Student: What is the starting design, and how does it sit? It is a nanobody against a surface antigen domain-containing protein from Roseateles, both numbered sequentially along the chain.

Target: MSAFAAGDFKVMRDNPFTRFNAADQALLQASIDKALLAEAEGQEQAWKNDKSRASGAVWGLARYQDKGQACRKLRVRNQFGKMISEGVFNFCKQPNGEWKLLGPDLEP

Starting nanobody: QVQLQESGGGLVQAGGSLRLSCVASGRTISNDETVWFRQAPGKERKFVAAILWLFTRYAESVKGRFTISRDNAKNTVHLQMNSLKPEDTAVYYCHSYDFRDDRHYWGKGTQVTVSS

Predicted starting complex, target first:
Amino acid sequence: MSAFAAGDFKVMRDNPFTRFNAADQALLQASIDKALLAEAEGQEQAWKNDKSRASGAVWGLARYQDKGQACRKLRVRNQFGKMISEGVFNFCKQPNGEWKLLGPDLEP
Amino acid sequence: QVQLQESGGGLVQAGGSLRLSCVASGRTISNDETVWFRQAPGKERKFVAAILWLFTRYAESVKGRFTISRDNAKNTVHLQMNSLKPEDTAVYYCHSYDFRDDRHYWGKGTQVTVSS
């Protein structure tokens, strides 16, 4: 169901990411980087900012190939106080060696 | 001075594709919630798609046909619109919102017209 335009500009206000500051986001990115490189599936890469209510974890899931690129699914849980959000995202290694998000799985 | 500018609208036949862009200047929007809305003549503005960091949401009427994405290097959010239908005809607006300082910005809109 679509949100009504006039009354709701804050479509994702219940997502913990809305509360993350720059330091929180850097910790999250570091955990993503570690999870992409972790050999074992399901190895937890937890993070917490002691100076904020932000925390989370990232797990490296299945590896696969797409159009000749190495790809990996990551489970990402974000938390801010009691607010929690979790999703699965696909990352694929680009020719320049960097990992690029291809987007979340379309099925929540 | 913060400005959002939409582009990429136009006239297209049903079944075709368009790619809209929302380019921000005066501030970085990479951590904002960016939302595409659309408004047909005489109707209320309606939600189309939203992106916040890696998270996306879509109106049911566009799910599977439209894709929202962000290019941080260009400070731009895109809306790829495939399999367009006459009912997609509207002015499309981008909206950017920073939850940290409660600031809202709107673009001026870009017209999309889908002919049958």
């Amino acid at each position: 169901m679509s949100a009504f335009a006039a009354g709701d500009f804050k479509v994702m206000r219940d997502n913990p990411f809305t509360r993350f500051n720059a330091a929180d986001q850097a910790l999250l990115q570091a955990s993503i980087d570690k999870a992409l490189l972790a050999e074992a599936e399901g190895q937890e890469q937890a993070w917490k900012n002691d100076k904020s209510r932000a925390s989370g974890a990232v797990w490296g899931l299945a590896r696969y190939q797409d159009k000749g690129q190495a790809c990996r699914k990551l489970r990402v849980r974000n938390q801010f106080g009691k607010m929690i959000s979790e999703g699965v995202f696909n990352f694929c290694k680009q020719p320049n060696g960097e990992w690029k998000l291809l987007g979340p799985d379309l099925e929540p | 001075q913060v400005q959002l500018q939409e582009s990429g609208g136009g006239l297209v036949q049903a079944g075709g594709s368009l790619r809209l862009s929302c380019v921000a200047s005066g501030r970085t929007i990479s951590n904002d919630e960016t939302v595409w809305f659309r408004q047909a003549p005489g109707k209320e503005r309606k939600f189309v798609a939203a992106i916040l960091w890696l998270f996306t949401r879509y109106a049911e009427s566009v799910k599977g046909r439209f894709t929202i994405s962000r290019d941080n290097a260009k400070n731009t959010v895109h809306l790829q619109m495939n399999s367009l239908k006459p009912e997609d005809t509207a002015v499309y607006y981008c909206h950017s919102y920073d939850f940290r300082d409660d600031r809202h910005y709107w673009g001026k809109g870009t017209q999309v017209t889908v002919s049958s």

Tutor: The complexes are models, and every binding outcome is a prediction drawn from them. The target's F9 to D14 loop lies across the nanobody's CDRs and framework, with hydrogen bonds from the binder's E33 and R57 to its backbone. CDR2 residues 52 to 55 meet a largely hydrophobic surface that includes the target's M12, F17, L28 and F89.

Student: How would you categorise the first mutation, L52I in CDR2?

Tutor: Affinity-enhancing, by prediction, so it becomes the incumbent, our best design so far. Isoleucine keeps leucine's contacts with the target's M12, N15 and F17 and adds T18. The binder's N31 also gains F17, while its E33 and A50 gain M12. Branching nearer the backbone may let the same hydrophobic bulk seat more snugly.

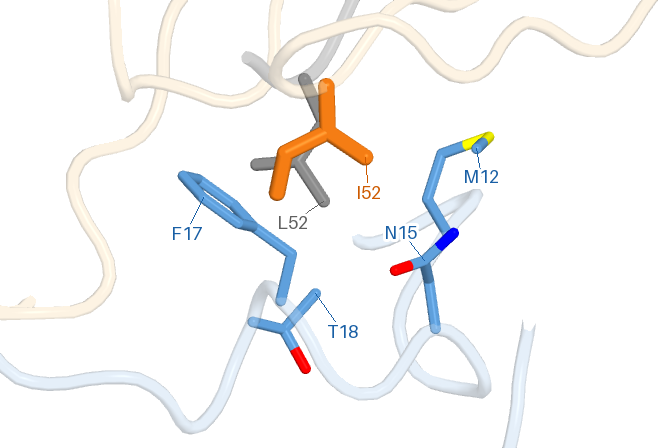
L52I beside the target's M12, N15, F17 and T18, with the old side chain gray, the new one orange and target residues blue. Dashes in these pictures mark polar contacts in a single prediction; only those that persist from model to model count as bonds in the text.

Student: Where does the W53H candidate stand relative to the incumbent?

Tutor: Ahead in predicted binding, and it is carried forward. Tryptophan touches the target's F17, L28, I32 and V76. Histidine keeps only F17 and L28, while the binder's L54 picks up V76. Perhaps the smaller ring lets its neighbour settle in.

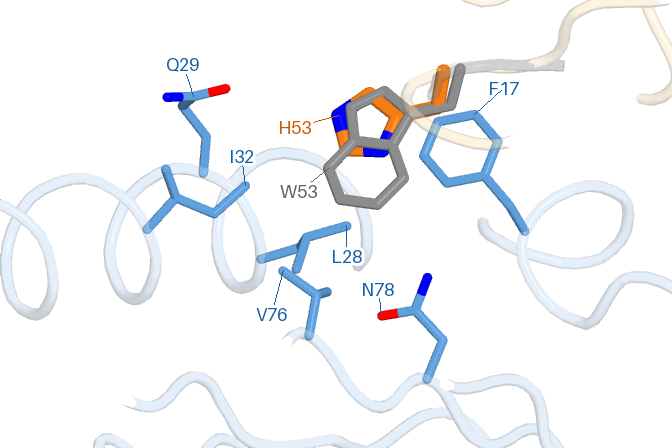
W53H with the target's F17, L28, I32 and V76.

Student: Is T28S, in CDR1, a tighter or a looser binder?

Tutor: Neither; computed affinity is about the same, so the incumbent stays. Neither threonine nor serine makes lasting contact with the target, which probably explains why the lost methyl matters little.

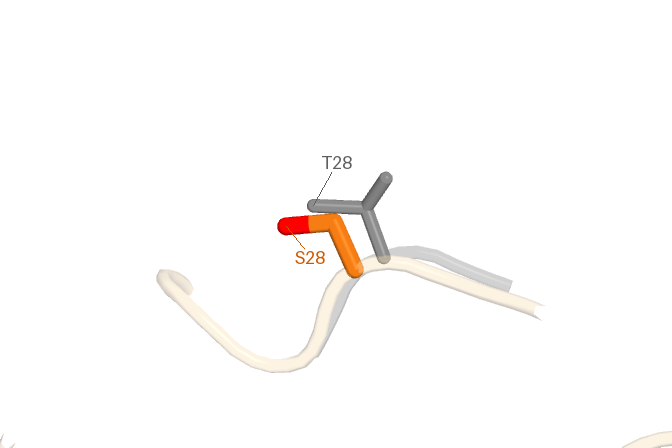
T28S, with no target residue near enough to draw.

Student: If N31S is made, does binding suffer?

Tutor: Yes, predicted binding suffers badly. The binder's asparagine rests against the target's F17 and hydrogen-bonds to Q25. Serine may be too short to do the same, though the candidate has no reliable docked position to inspect. N31 stays.

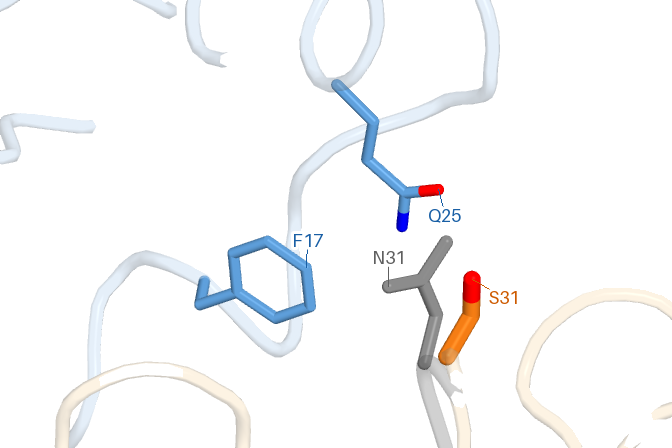
N31S overlaid on the earlier pose, with the target's F17 and Q25.

Student: Do L54F and F55Y together weaken binding?

Tutor: Yes, greatly, in the prediction, and both are dropped. The binder's L54 nestles among the target's V76, F89, F91 and L101, while F55 lies against N15, S85, E86 and F89. Both replacements add bulk, but the candidate cannot be placed with confidence, and this pair alone cannot apportion blame.

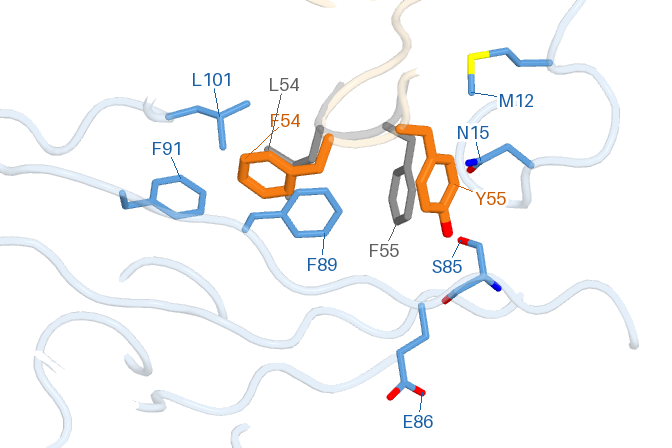
L54F and F55Y overlaid on the earlier pose, near the target's N15, S85, F89, F91 and L101.

Student: How would you categorise H53A?

Tutor: Strongly affinity-reducing, as modelled, so histidine stays. Its ring contacts the target's F17 and L28, whereas alanine yields no dependable binding arrangement. Smaller is not always better: a methyl group presumably leaves that surface uncovered.

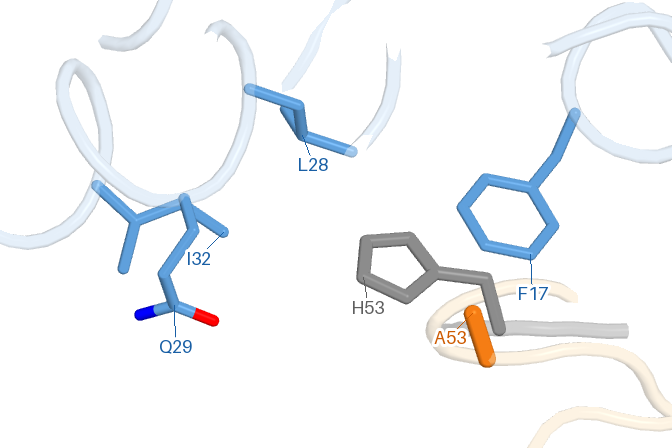
H53A with the target's F17, L28, Q29 and I32.

Student: Where does F99Y with R103A, both in CDR3, stand?

Tutor: Ahead in the prediction, and both join the incumbent. Tyrosine meets the target's K10, R13 and T18, just as phenylalanine does, and position 103 has no stable contact before or after. A hydroxyl could suit those polar neighbours, but the contacts do not explain the gain, and neither mutation can take sole credit.

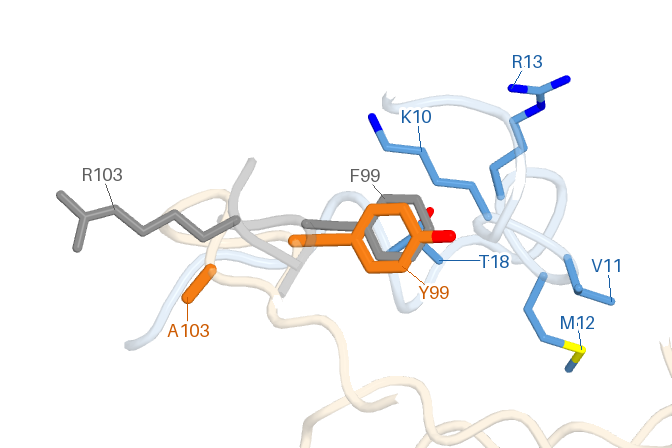
F99Y and R103A, with the target's K10, R13 and T18.

Student: Is R57M with Y97K tighter or looser?

Tutor: Far looser, by computation, and neither is kept. The binder's R57 hydrogen-bonds to the target's V11 backbone, touches M12 and forms a salt bridge with D14. Its Y97 lies against F9 and K10, hydrogen-bonding to the latter. Methionine cannot form that bridge, and lysine would bring a like charge near K10. Either could hurt; the candidate's placement is too uncertain to tell.

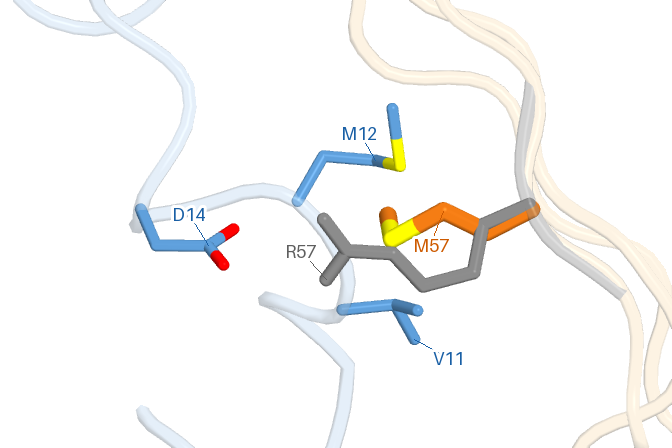
R57M overlaid on the earlier pose, with the target's V11, M12 and D14.

Student: Would binding suffer with T56R?

Tutor: Yes, it is expected to suffer severely, so threonine stays. This CDR2 residue only grazes the target's M12, and its contacts do not explain so large a loss. With no trustworthy model of the bound candidate, I can only suggest that a long, charged side chain fits poorly beside this hydrophobic patch.

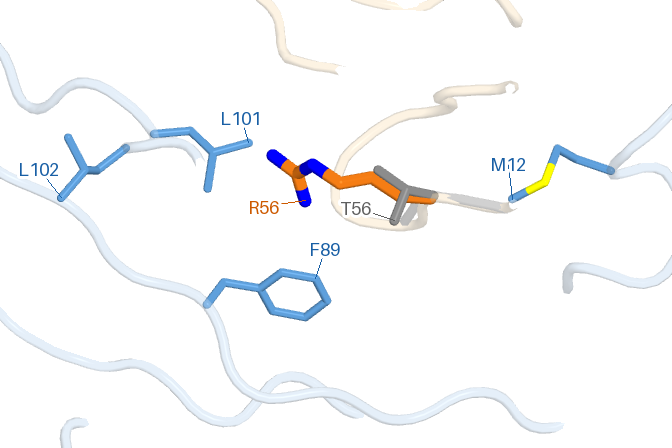
T56R overlaid on the earlier pose, with the target's M12, F89, L101 and L102.

Student: Does Y99V weaken binding?

Tutor: Yes, sharply, according to the prediction, and it is discarded. Tyrosine spans the target's K10, R13 and T18, while the valine candidate finds no convincing fit. A short, branched side chain probably cannot replace a flat ring against the long stems of lysine and arginine.

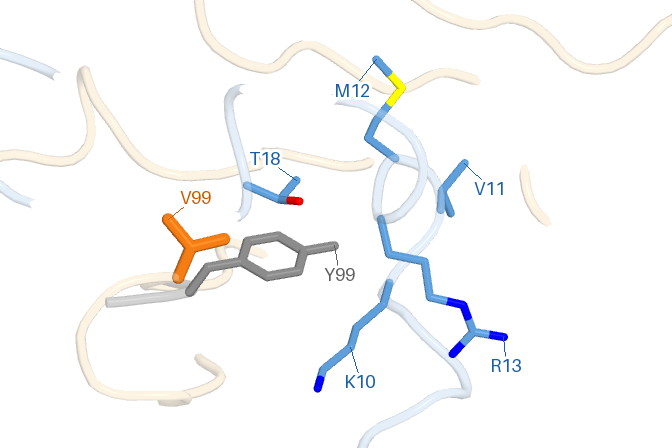
Y99V overlaid on the earlier pose, with the target's K10, R13 and T18.

Student: How would you categorise I52R with Y97W?

Tutor: Heavily affinity-reducing in the model, so the incumbent holds. The binder's I52 now contacts the target's M12, F17 and T18, where arginine would put charge on a mostly nonpolar surface. Tryptophan at 97 removes the hydroxyl and adds bulk beside F9 and K10. The bound arrangement is unresolved, and the two effects cannot be separated.

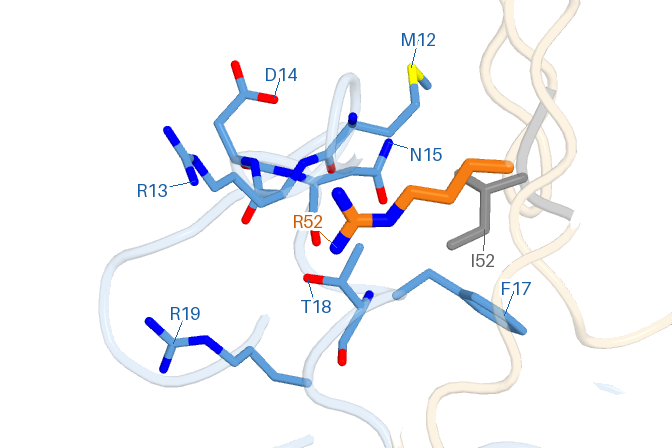
I52R overlaid on the earlier pose, with the target's M12, R13, F17 and T18.

Student: Where does L54I stand?

Tutor: Behind the incumbent in predicted binding, so leucine stays. Isoleucine retains the target's V76, F89 and L101 but loses F91, and the binder's F55 loses E86. The swap that helps at 52 hurts here, perhaps because leucine's more distant branch reaches farther into the pocket.

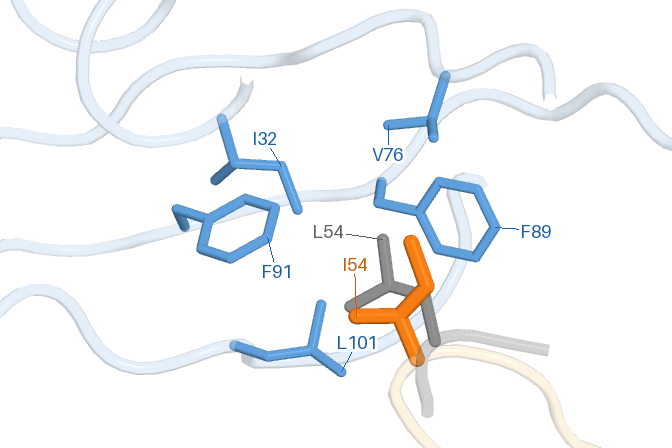
L54I with the target's V76, F89, F91 and L101.

Student: Is F55Y by itself tighter or looser?

Tutor: Much looser, as predicted, and it is not kept. Phenylalanine fits against the target's N15, S85, E86 and F89, but the tyrosine candidate cannot be docked reliably. The added hydroxyl may lack room or a hydrogen-bond partner. This mutation alone could account for the earlier pair's loss.

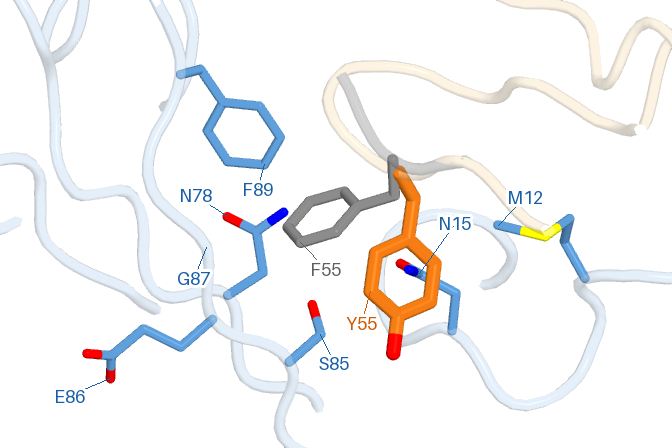
F55Y overlaid on the earlier pose, with the target's N15, S85, E86 and F89.

Student: Would binding suffer with L54W and F55K?

Tutor: Yes, computed binding falls steeply, and both are rejected. Tryptophan may overfill leucine's pocket by the target's F89, F91 and L101, while lysine replaces the ring against N15 and F89 with a flexible, charged chain. No clear binding mode emerges, so either or both could be responsible.

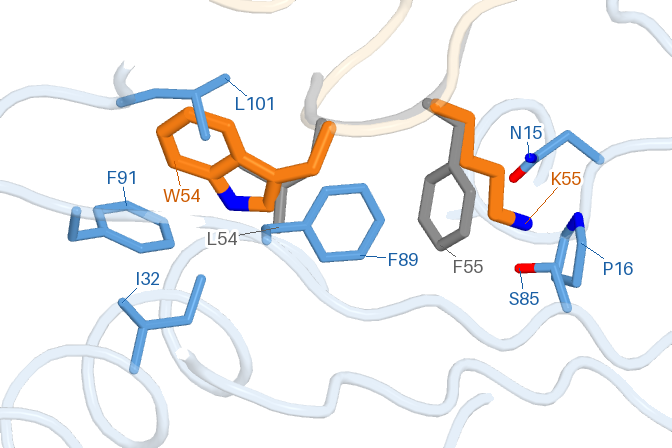
L54W and F55K overlaid on the earlier pose, near the target's N15, F89, F91 and L101.

Student: Does Y99W weaken binding?

Tutor: Yes, the predicted loss is large, so tyrosine stays. The candidate has no credible placement to compare with tyrosine's contacts to the target's K10, R13 and T18. Since valine also fares badly, I infer that this site suits a single aromatic ring.

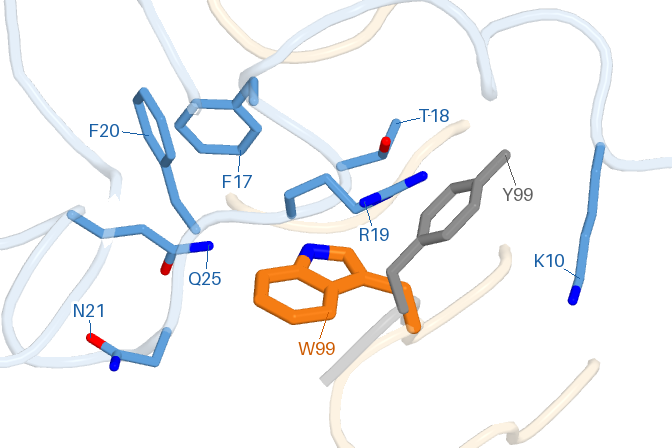
Y99W overlaid on the earlier pose, with the target's K10, F17, T18 and Q25.

Student: How would you categorise H53P with L54V?

Tutor: Markedly affinity-reducing, by prediction, and neither goes forward. Proline removes the ring that meets the target's F17 and L28 and constrains the backbone. Valine shortens the side chain reaching toward F89, F91 and L101. Both could loosen CDR2's fit, but the modelled complex is too uncertain to show how.

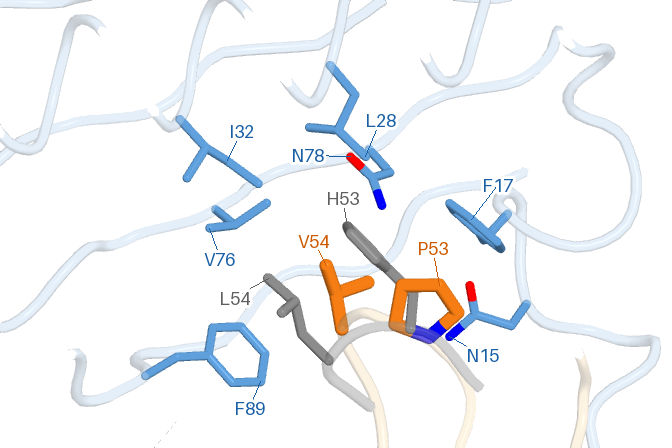
H53P and L54V overlaid on the earlier pose, near the target's F17, L28, V76 and F89.

Student: Where does L54I with F55L stand?

Tutor: Far behind in computed binding, so the incumbent remains. Isoleucine alone costs contact with the target's F91 yet still docks, whereas this pair has no secure placement. That suggests F55L adds to the damage, perhaps because leucine cannot match a flat ring against N15, S85, E86 and F89.

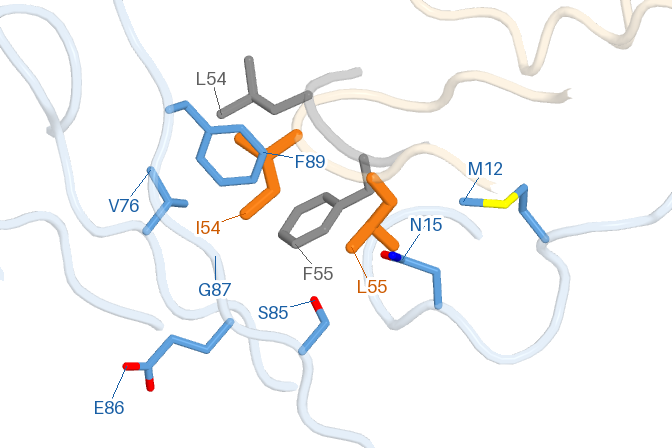
L54I and F55L overlaid on the earlier pose, near the target's N15, V76, S85 and F89.

Student: Is V35M tighter or looser?

Tutor: Far looser, the prediction says, and valine stays. The binder's V35 touches the target's V11, which also meets the binder's F47 and A50. Methionine's longer chain may crowd this small hydrophobic seat, though there is no firm model of the complex to confirm it.

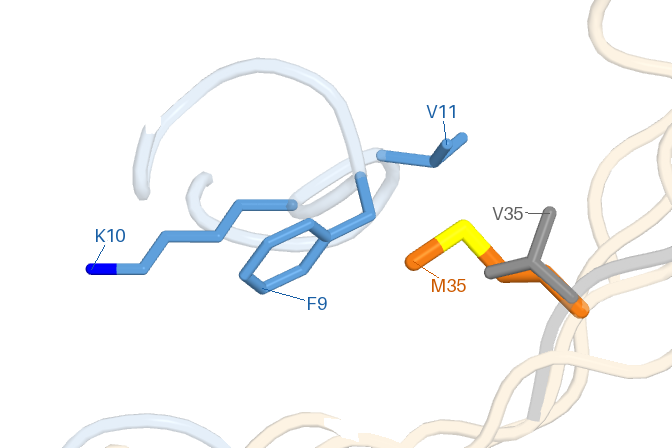
V35M overlaid on the earlier pose, with the target's F9, K10 and V11.

Student: Would binding suffer with L54F alone?

Tutor: Yes, heavily, as modelled, so leucine stays. Phenylalanine keeps the target's V76, F89, F91 and L101 and even adds I32. Elsewhere, however, the binder's N31 loses F17, its F55 loses E86, and its D71 loses a salt bridge with K100. The larger ring seems to gain local contact by shifting the wider interface.

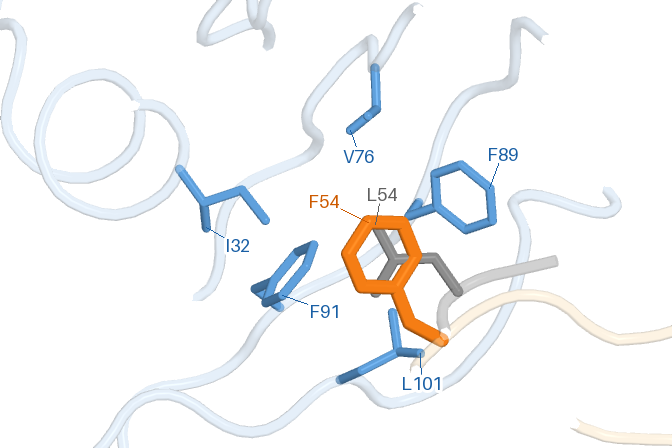
L54F with the target's I32, V76, F89, F91 and L101.

Student: Which design is best overall?

Tutor: The one carrying L52I, W53H, F99Y and R103A. It is predicted to bind far better than the start, with a confidently modelled interface.

Final nanobody: QVQLQESGGGLVQAGGSLRLSCVASGRTISNDETVWFRQAPGKERKFVAAIIHLFTRYAESVKGRFTISRDNAKNTVHLQMNSLKPEDTAVYYCHSYDYRDDAHYWGKGTQVTVSS

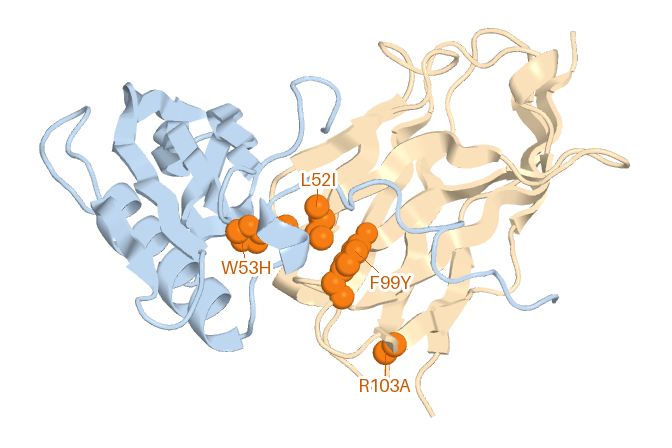
The final complex, with the target pale blue, the binder pale orange and side chains that differ from the start as orange spheres.

Student: What does this target want from a binder?

Tutor: The predictions favor a closely fitted CDR2: isoleucine at 52 against the target's M12, F17 and T18, a modest ring like histidine at 53 against F17 and L28, leucine at 54 in the pocket by F89 and F91, and phenylalanine at 55. They also favor compact valine at 35 beside the target's V11, and a single aromatic ring at 99 against K10, R13 and T18.

Among polar contacts, they favor keeping the binder's N31 for its hydrogen bond to Q25. Its E33, R57 and Y97 hold the target's loop through hydrogen bonds and the D14 salt bridge, although none is changed on its own here.

They disfavor extra bulk at 35 or 54, a hydroxyl at 55, arginine at 56, tryptophan at 99, and shrinking the side chains at 31, 53 or 99. In these models, a shape that preserves neighbouring contacts appears to matter more than touching additional target residues.